The target is a bacterial CBS domain-containing protein.

Target sequence: MPKISEVMSRDVQTVTPESTAQEAAGFMLQADAGAIPVTEGERVIGMITDRDIAVRGVAEGRGPDTPVRELMTDGVVTAREDDDIEDIAIRMSDEQVRRMPIVDQNEKLVGIVSLADVSRSDQGEAASVALGGVTDPGGQHNQSEEQGGAERQPS

Starting minibinder sequence: MSFFEEVKEEFREFLKENGIEGDEDEIKRVAFIFELLNEIGFISIEDLKEIFKKAKSSENLVELLNEFFSQ

Backbone model:
Amino acid sequence: MPKISEVMSRDVQTVTPESTAQEAAGFMLQADAGAIPVTEGERVIGMITDRDIAVRGVAEGRGPDTPVRELMTDGVVTAREDDDIEDIAIRMSDEQVRRMPIVDQNEKLVGIVSLADVSRSDQGEAASVALGGVTDPGGQHNQSEEQGGAERQPS
Amino acid sequence: MSFFEEVKEEFREFLKENGIEGDEDEIKRVAFIFELLNEIGFISIEDLKEIFKKAKSSENLVELLNEFFSQ
Repeated sequence: MPKISEVMSRDVQTVTPESTAQEAAGFMLQADAGAIPVTEGERVIGMITDRDIAVRGVAEGRGPDTPVRELMTDGVVTAREDDDIEDIAIRMSDEQVRRMPIVDQNEKLVGIVSLADVSRSDQGEAASVALGGVTDPGGQHNQSEEQGGAERQPS
Repeated sequence: MSFFEEVKEEFREFLKENGIEGDEDEIKRVAFIFELLNEIGFISIEDLKEIFKKAKSSENLVELLNEFFSQ
């Protein structure tokens, strides 16, 4: 079975719990991603997403200076480098997440995987499971910007 | 009118239409948040106007935003 380490991105942009929503949005733009891992030292403690910023900004009246610690979602899920891609695809569907941080045996952040990574790099079965969970008829979401924007700059 | 001012007006209208007392500082913070998300391409003013017009309460607004960002 192919392992998640074979498809994960190893250069991961992160923020700290003391970063602000404004700073997190800036990192989202730089990474072309709506979800950024939150770290304390080398340990992943959470994720901050565009959804967190929007929903908590409205629900709790919080502005761009709000610390990420107060906005991030509790219960972020992670995976290990040696996990099978198919198992991770199932977990992403079950948890309704489009990105998942990858950690080593010491809980140190070593990578990140997206649905695009899972769906394009491996088994048709794994891709079908992941896409079924996220691509419900309610709308279409941009996956990783790697394919559309970050790789090419033609005019 | 700037994106920031448009969002403030739309959010004020949402609050008034649903009988919710508005705090001007909260309204500004909400507008700043959506300005950030708009600048990075994650939501448009048209999306926001539709969401604010459909929402019937603060809880319903949160529900609609969860839907928008979940998919």

All structures and binding effects described here are computed predictions, not experimental measurements.

## Trial 1: G22D+I40D

It would seem that G22D+I40D lowers predicted affinity, so the starting design remains the current lead. The binder's Gly22 lies in a loop without steady target contact, while Ile40, on helix 2, rests against the target's Met28 and Leu29. The variant cannot be placed with confidence. A carboxylate beside those nonpolar side chains is a plausible cause, though the two substitutions are not tested separately.

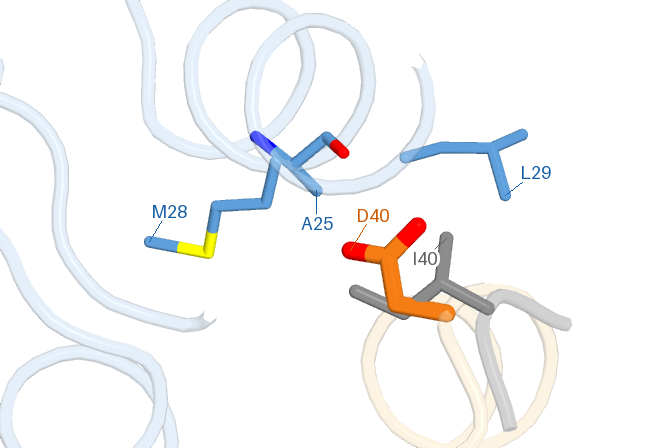
I40D overlaid on the earlier pose near target Ala25, Met28 and Leu29, with the old side chain gray, the new one orange and target residues blue. In every panel, a dashed line is a polar contact in that particular model; the text goes by what most predictions agree on, which may be fewer bonds.

## Trial 2: R29L+F69R

Swapped into the current lead, R29L+F69R impairs modelled binding. Arg29, on binder helix 2, lies along the target's Gly61–Gly63 loop and hydrogen-bonds to the Gly61 backbone. Phe69, on binder helix 4, covers target Asp50, Arg51 and Ala54. No reliable pose emerges, and either change could be responsible: a leucine side chain cannot form that hydrogen bond, and arginine brings positive charge toward Arg51.

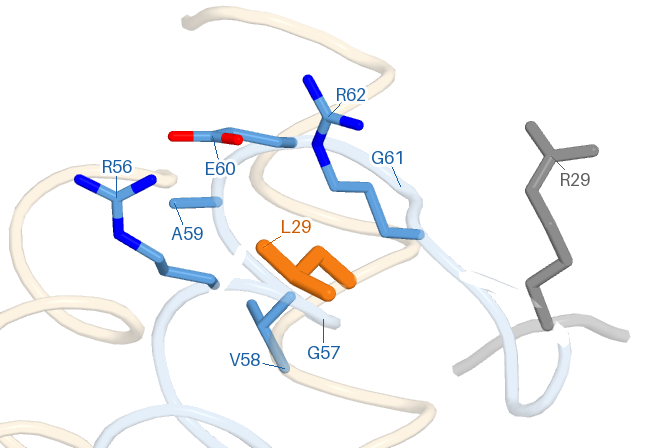
R29L overlaid on the earlier pose, beside target residues Arg56 through Arg62.

## Trial 3: I40W+N66Q

Against the current lead, I40W+N66Q is predicted to make a poorer binder. Tryptophan keeps binder position 40 hydrophobic but may be too bulky beside target Met28 and Leu29. On binder helix 4, Asn66 hydrogen-bonds to target Arg51 and touches Val55, and the longer glutamine could misplace the amide. Without a dependable structure, both explanations remain conjecture.

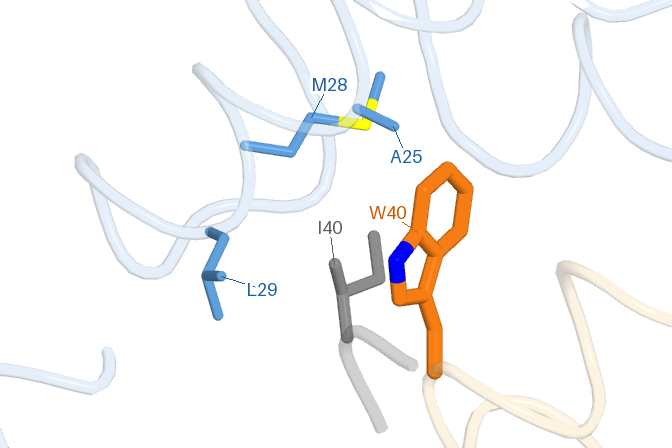
I40W overlaid on the earlier pose, with target Ala25, Met28 and Leu29.

## Trial 4: L37A+S57G

After L37A+S57G, the binder is expected to hold the target more loosely than the current lead does. Its Leu37 reaches from helix 2 to target Asp50 and Ala54, whereas its loop residue Ser57 has no lasting contact. The new contacts are uncertain. Alanine probably leaves a hollow in the interface, although a more flexible glycine loop could also contribute.

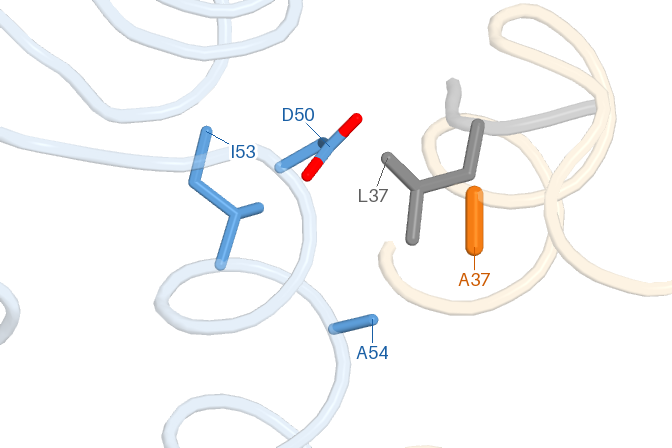
L37A with target Asp50, Ile53 and Ala54.

## Trial 5: F11Y+N66E

F11Y+N66E is likely a wash for predicted binding and is not carried forward. On binder helix 1, Phe11 has no consistent target contact, and Tyr11 only grazes target Val58. The binder's Glu66 still rests on target Val55 but lacks the hydrogen bond Asn66 makes to Arg51. That bond may be dispensable, unless the two substitutions offset each other.

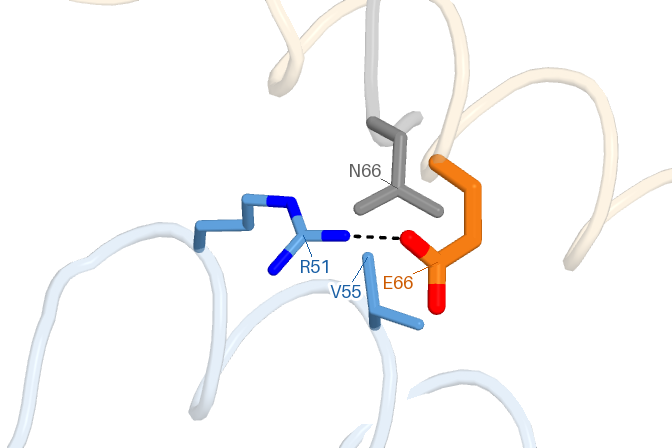
N66E with target Arg51 and Val55.

## Trial 6: L36Y+I40N

As for L36Y+I40N, the variant is computed to bind more loosely. Both positions lie on binder helix 2, where Leu36 meets target Gln22 and Ala25, and Ile40 meets Met28 and Leu29 of the same target helix. The variant has no trustworthy pose. Tyrosine may crowd the first patch, and polar asparagine may cover the second poorly.

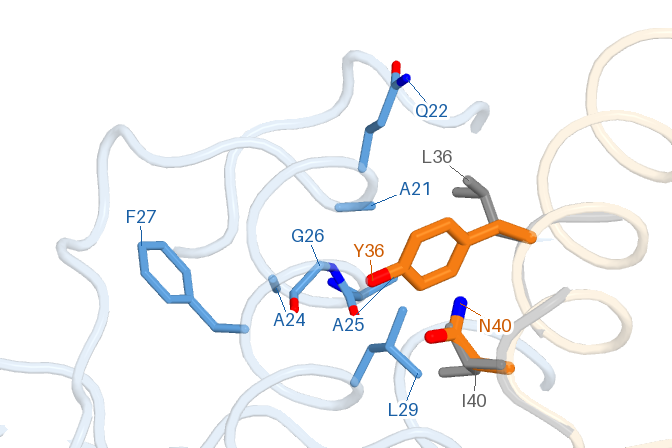
L36Y+I40N overlaid on the earlier pose, near target residues including Gln22, Ala25 and Leu29.

## Trial 7: F34E

F34E would seem to leave predicted affinity lower. Phe34, on binder helix 2, lies against target Ala54 and Val58. Where the glutamate settles is unclear, but neither target side chain can compensate for its charge. The loss probably reflects both the missing ring and the cost of drawing a carboxylate out of water.

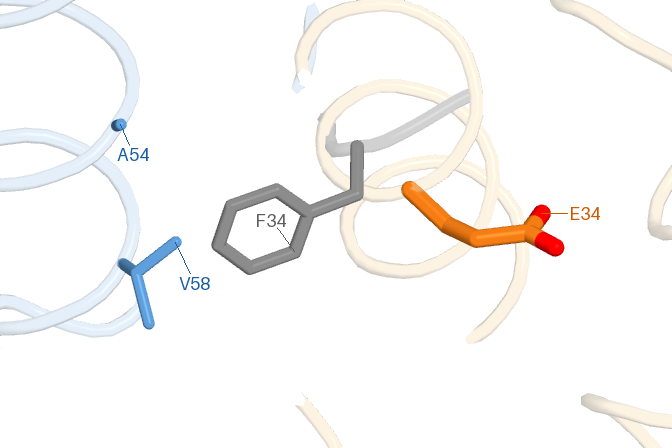
F34E with target Ala54 and Val58.

## Trial 8: I33H+Q71L

Introduced into the current lead, I33H+Q71L weakens modelled binding. Ile33, on binder helix 2, nestles among target Ile53, Gly63 and Pro64, while the binder's terminal Gln71 only brushes target Arg98 and Val134. No confident complex results. A flat, polar imidazole in a largely nonpolar niche is the likelier problem, but the pair does not isolate it.

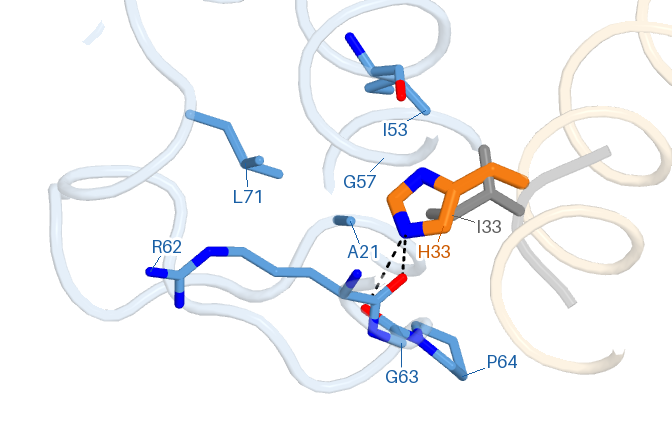
I33H among target residues including Ile53, Gly63 and Pro64.

## Trial 9: F32N

Against the current lead, F32N is predicted to make a far better binder, and the variant takes its place. On binder helix 2, both Phe32 and Asn32 sit against target Pro64, so the contacts alone do not explain the gain. One possibility is that the large ring fits awkwardly here and a smaller side chain lets the helix seat more comfortably.

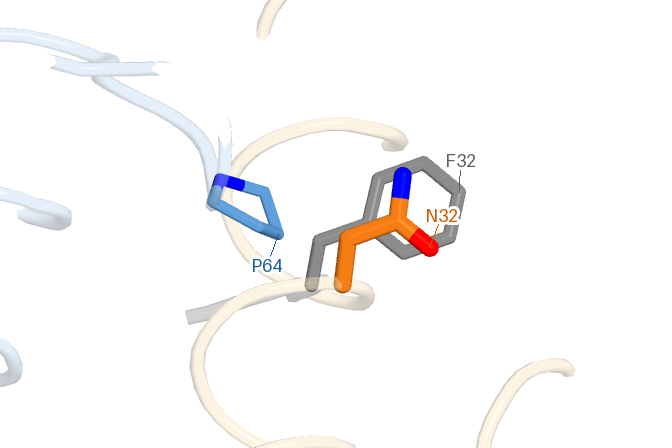
F32N beside target Pro64.

## Trial 10: F11Y+R29H

After F11Y+R29H, the binder is expected to hold the target more tightly than the current lead does, and both substitutions are kept. The binder's His29 preserves arginine's hydrogen bond to the target Gly61 backbone and its contacts along Gly61–Gly63. Binder Tyr11 again skims target Val58. The pose shifts, and binder Ile40 loses contact with target Met28.

Histidine may hold the loop with less loss of side-chain freedom than arginine. The neutral result of trial 5, which also includes F11Y, points toward R29H, but neither is tested alone.

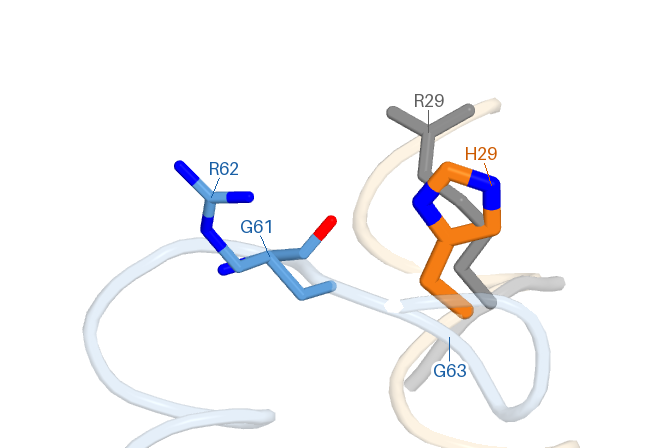
R29H with target Gly61, Arg62 and Gly63.

## Trial 11: E26S+S58K

E26S+S58K is likely an improvement in predicted binding, and both join the current lead. On binder helix 2, Glu26 presses against target Gly61, which Ser26 hardly reaches. On helix 4, Ser58 has no steady contact, while Lys58 lightly touches target Val58 and Ala59. Binder Asn66 also parts from target Val55.

These contacts offer no clear explanation. Removing an acid near the loop's backbone carbonyls might help, as might lysine's longer reach.

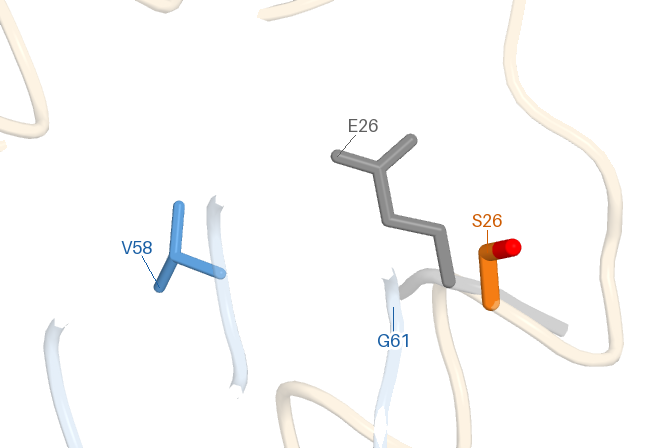
E26S with target Val58 and Gly61.

## Trial 12: F34W

With F34W, the binder is computed to bind far more loosely. Its Phe34 contacts target Ala54 and Val58, but Trp34 keeps only Val58, and the pose shifts. Binder Lys58 now lies against target Val58 and Ala59 and hydrogen-bonds to the Val58 backbone, without making up the loss. Together with F34E, this suggests that the site needs both nonpolar character and a size close to phenylalanine's.

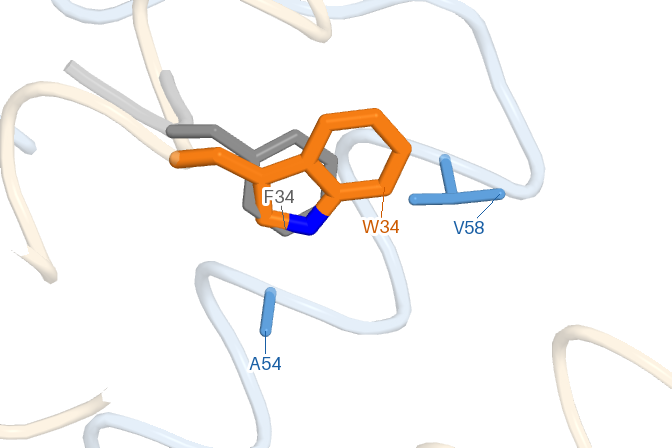
F34W with target Ala54 and Val58.

## Trial 13: F69L

It would seem that F69L leaves predicted affinity much lower. The binder's Phe69 spreads across target Asp50, Arg51 and Ala54, and the leucine variant cannot be positioned reliably. Even charged residues offer carbon surfaces for packing, and a broad, flat ring probably covers them better than a shorter, branched side chain. Hydrophobicity alone appears insufficient here.

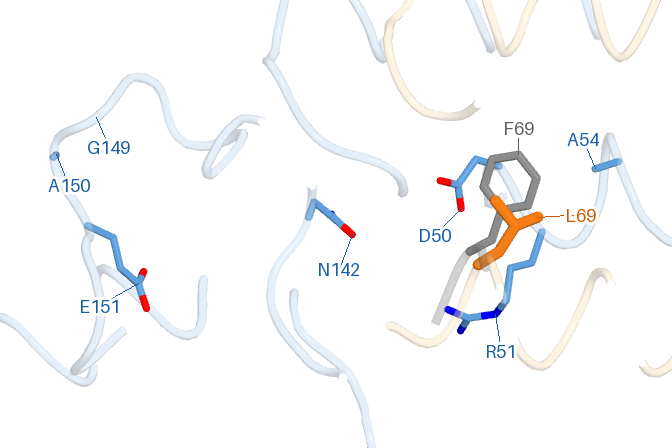
F69L among target residues including Asp50, Arg51 and Ala54.

## Trial 14: I33L+F69L

Swapped into the current lead, I33L+F69L severely impairs modelled binding. No dependable pose is available. Leucine branches differently from the binder's Ile33 and could fit differently against target Ile53, Gly63 and Pro64. However, F69L alone already causes a large predicted loss, so this trial says little about I33L.

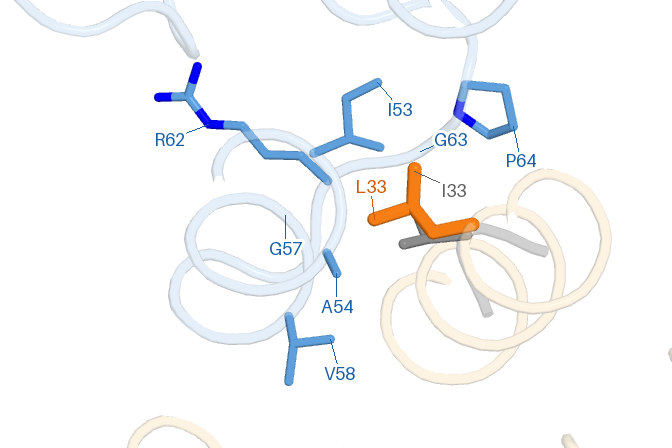
I33L among target residues including Ile53, Gly63 and Pro64.

## Trial 15: S26N+N32Y

Against the current lead, S26N+N32Y is predicted to make a far poorer binder. Binder Asn26, like serine, only grazes target Gly61, and Tyr32 still meets target Pro64. Yet the pose shifts, separating binder Ile33 from Pro64 and binder Leu37 from target Ile53. An aromatic ring at 32 may lever its neighbours away, which would agree with trial 9, though S26N could share the blame.

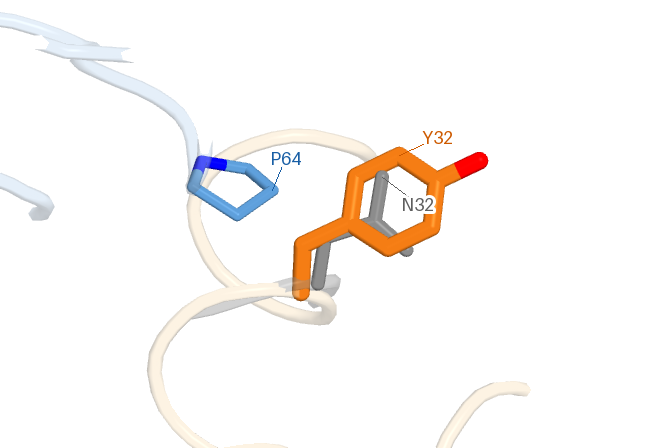
N32Y beside target Pro64.

## Trial 16: L36K

After L36K, the binder is expected to hold the target much more loosely than the current lead does. Its Leu36 rests on target Gln22 and Ala25, and the lysine's contacts cannot be assigned with confidence. Lysine has a hydrocarbon stem, but its flexibility and charged tip probably suit this patch less well than leucine's compact fork.

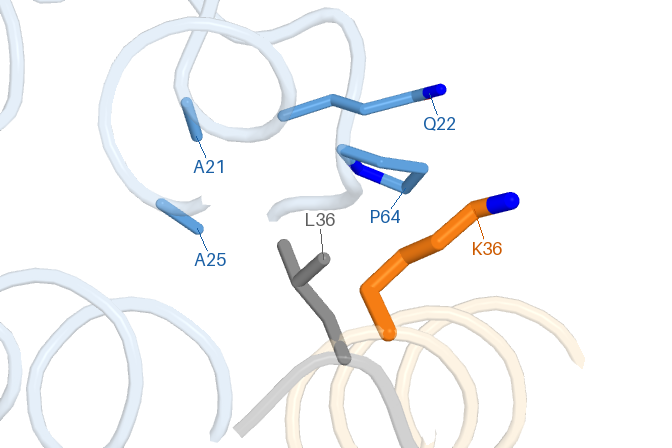
L36K with target Ala21, Gln22, Ala25 and Pro64.

## Trial 17: L36H

L36H is likely a major setback for predicted binding. Again the binder gives up the leucine facing target Gln22 and Ala25, and again no reliable pose emerges. Histidine is mostly uncharged at neutral pH, so charge alone is unlikely to explain this position. Lysine, histidine and the paired tyrosine substitution are all consistent with a preference for a nonpolar, aliphatic side chain.

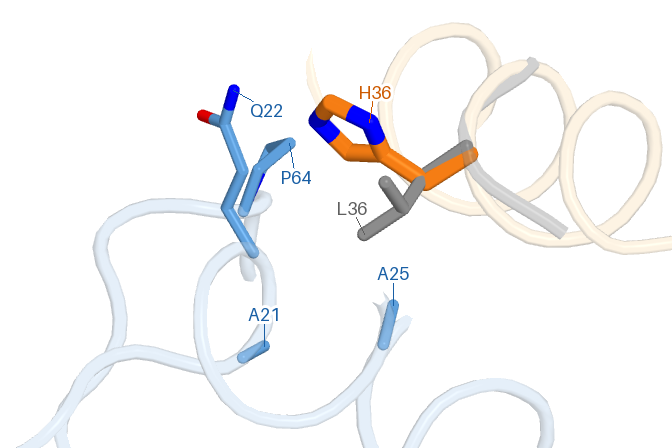
L36H overlaid on the earlier pose, with target Ala21, Gln22, Ala25 and Pro64.

## Trial 18: I33E+L61F

As for I33E+L61F, the variant is computed to bind far more loosely. Its placement is uncertain. Glutamate would bring charge into the niche that binder Ile33 fills among target Ile53, Gly63 and Pro64. On binder helix 4, Leu61 touches target Val58, where phenylalanine might be crowded. Either or both could account for the loss.

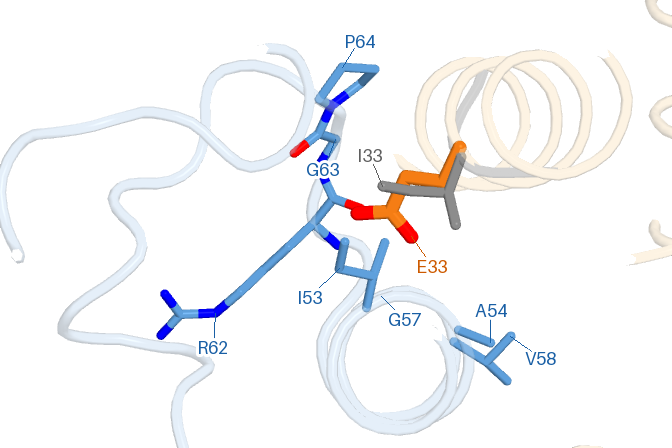
I33E overlaid on the earlier pose, among target residues including Ile53, Gly63 and Pro64.

## Trial 19: N32L

N32L would seem to leave predicted affinity about where it is, and the current lead keeps Asn32. Leucine rests on target Pro64 just as asparagine does. The two are similar in size but differ in polarity, which suggests that the benefit of F32N comes from removing the bulky ring, with little owed to the amide.

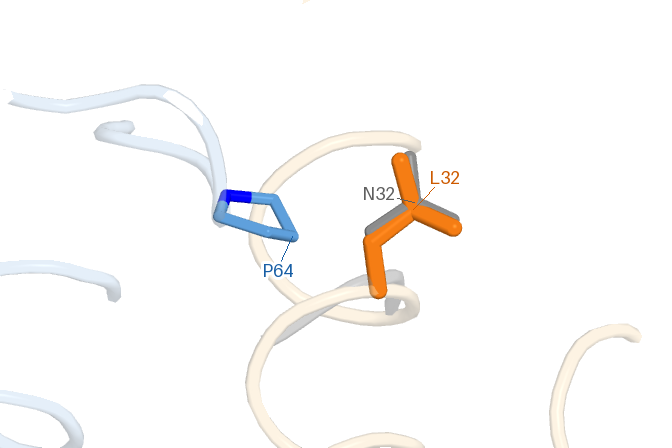
N32L beside target Pro64.

## What the target wants from a binder

The best design overall comes from trial 11. It carries F11Y+E26S+R29H+F32N+S58K and is predicted to bind far better than the start.

Final sequence: MSFFEEVKEEYREFLKENGIEGDEDSIKHVANIFELLNEIGFISIEDLKEIFKKAKSKENLVELLNEFFSQ

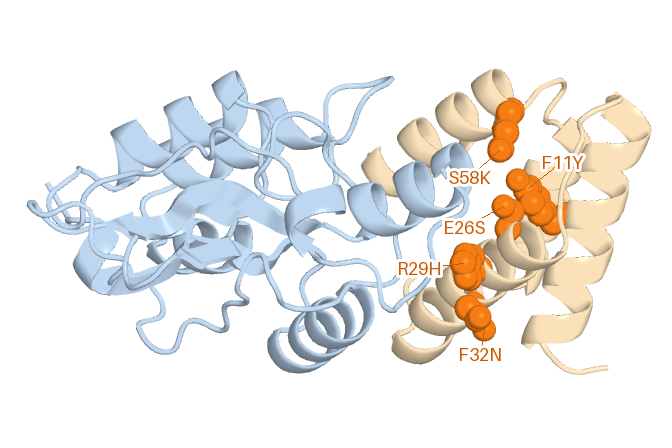
The final complex, with the target pale blue, the binder pale orange and side chains that differ from the start as orange spheres.

The predictions favor a closely fitted nonpolar face on binder helices 2 and 4. The binder's Val30, Phe34, Leu61 and Leu65 surround target Val58, while its Ile33, Leu37 and Phe69 cover target Asp50, Arg51, Ile53 and Ala54. Binder Leu36, Ile40 and the loop residue Phe42 extend this face to the target helix bearing Ala25 and Met28. Single substitutions give the clearest support for phenylalanine at 34 and 69 and leucine at 36.

Along the target's Gly61–Pro64 loop, the favored binder has a hydrogen-bond donor such as histidine at 29 and a modest side chain, asparagine or leucine, at 32. His29 is supported only together with Tyr11, and Ser26 only together with Lys58.

The predictions argue against aromatic bulk at binder position 32, charged or polar groups within the nonpolar face, and even hydrophobic replacements that enlarge Phe34 or shrink Phe69.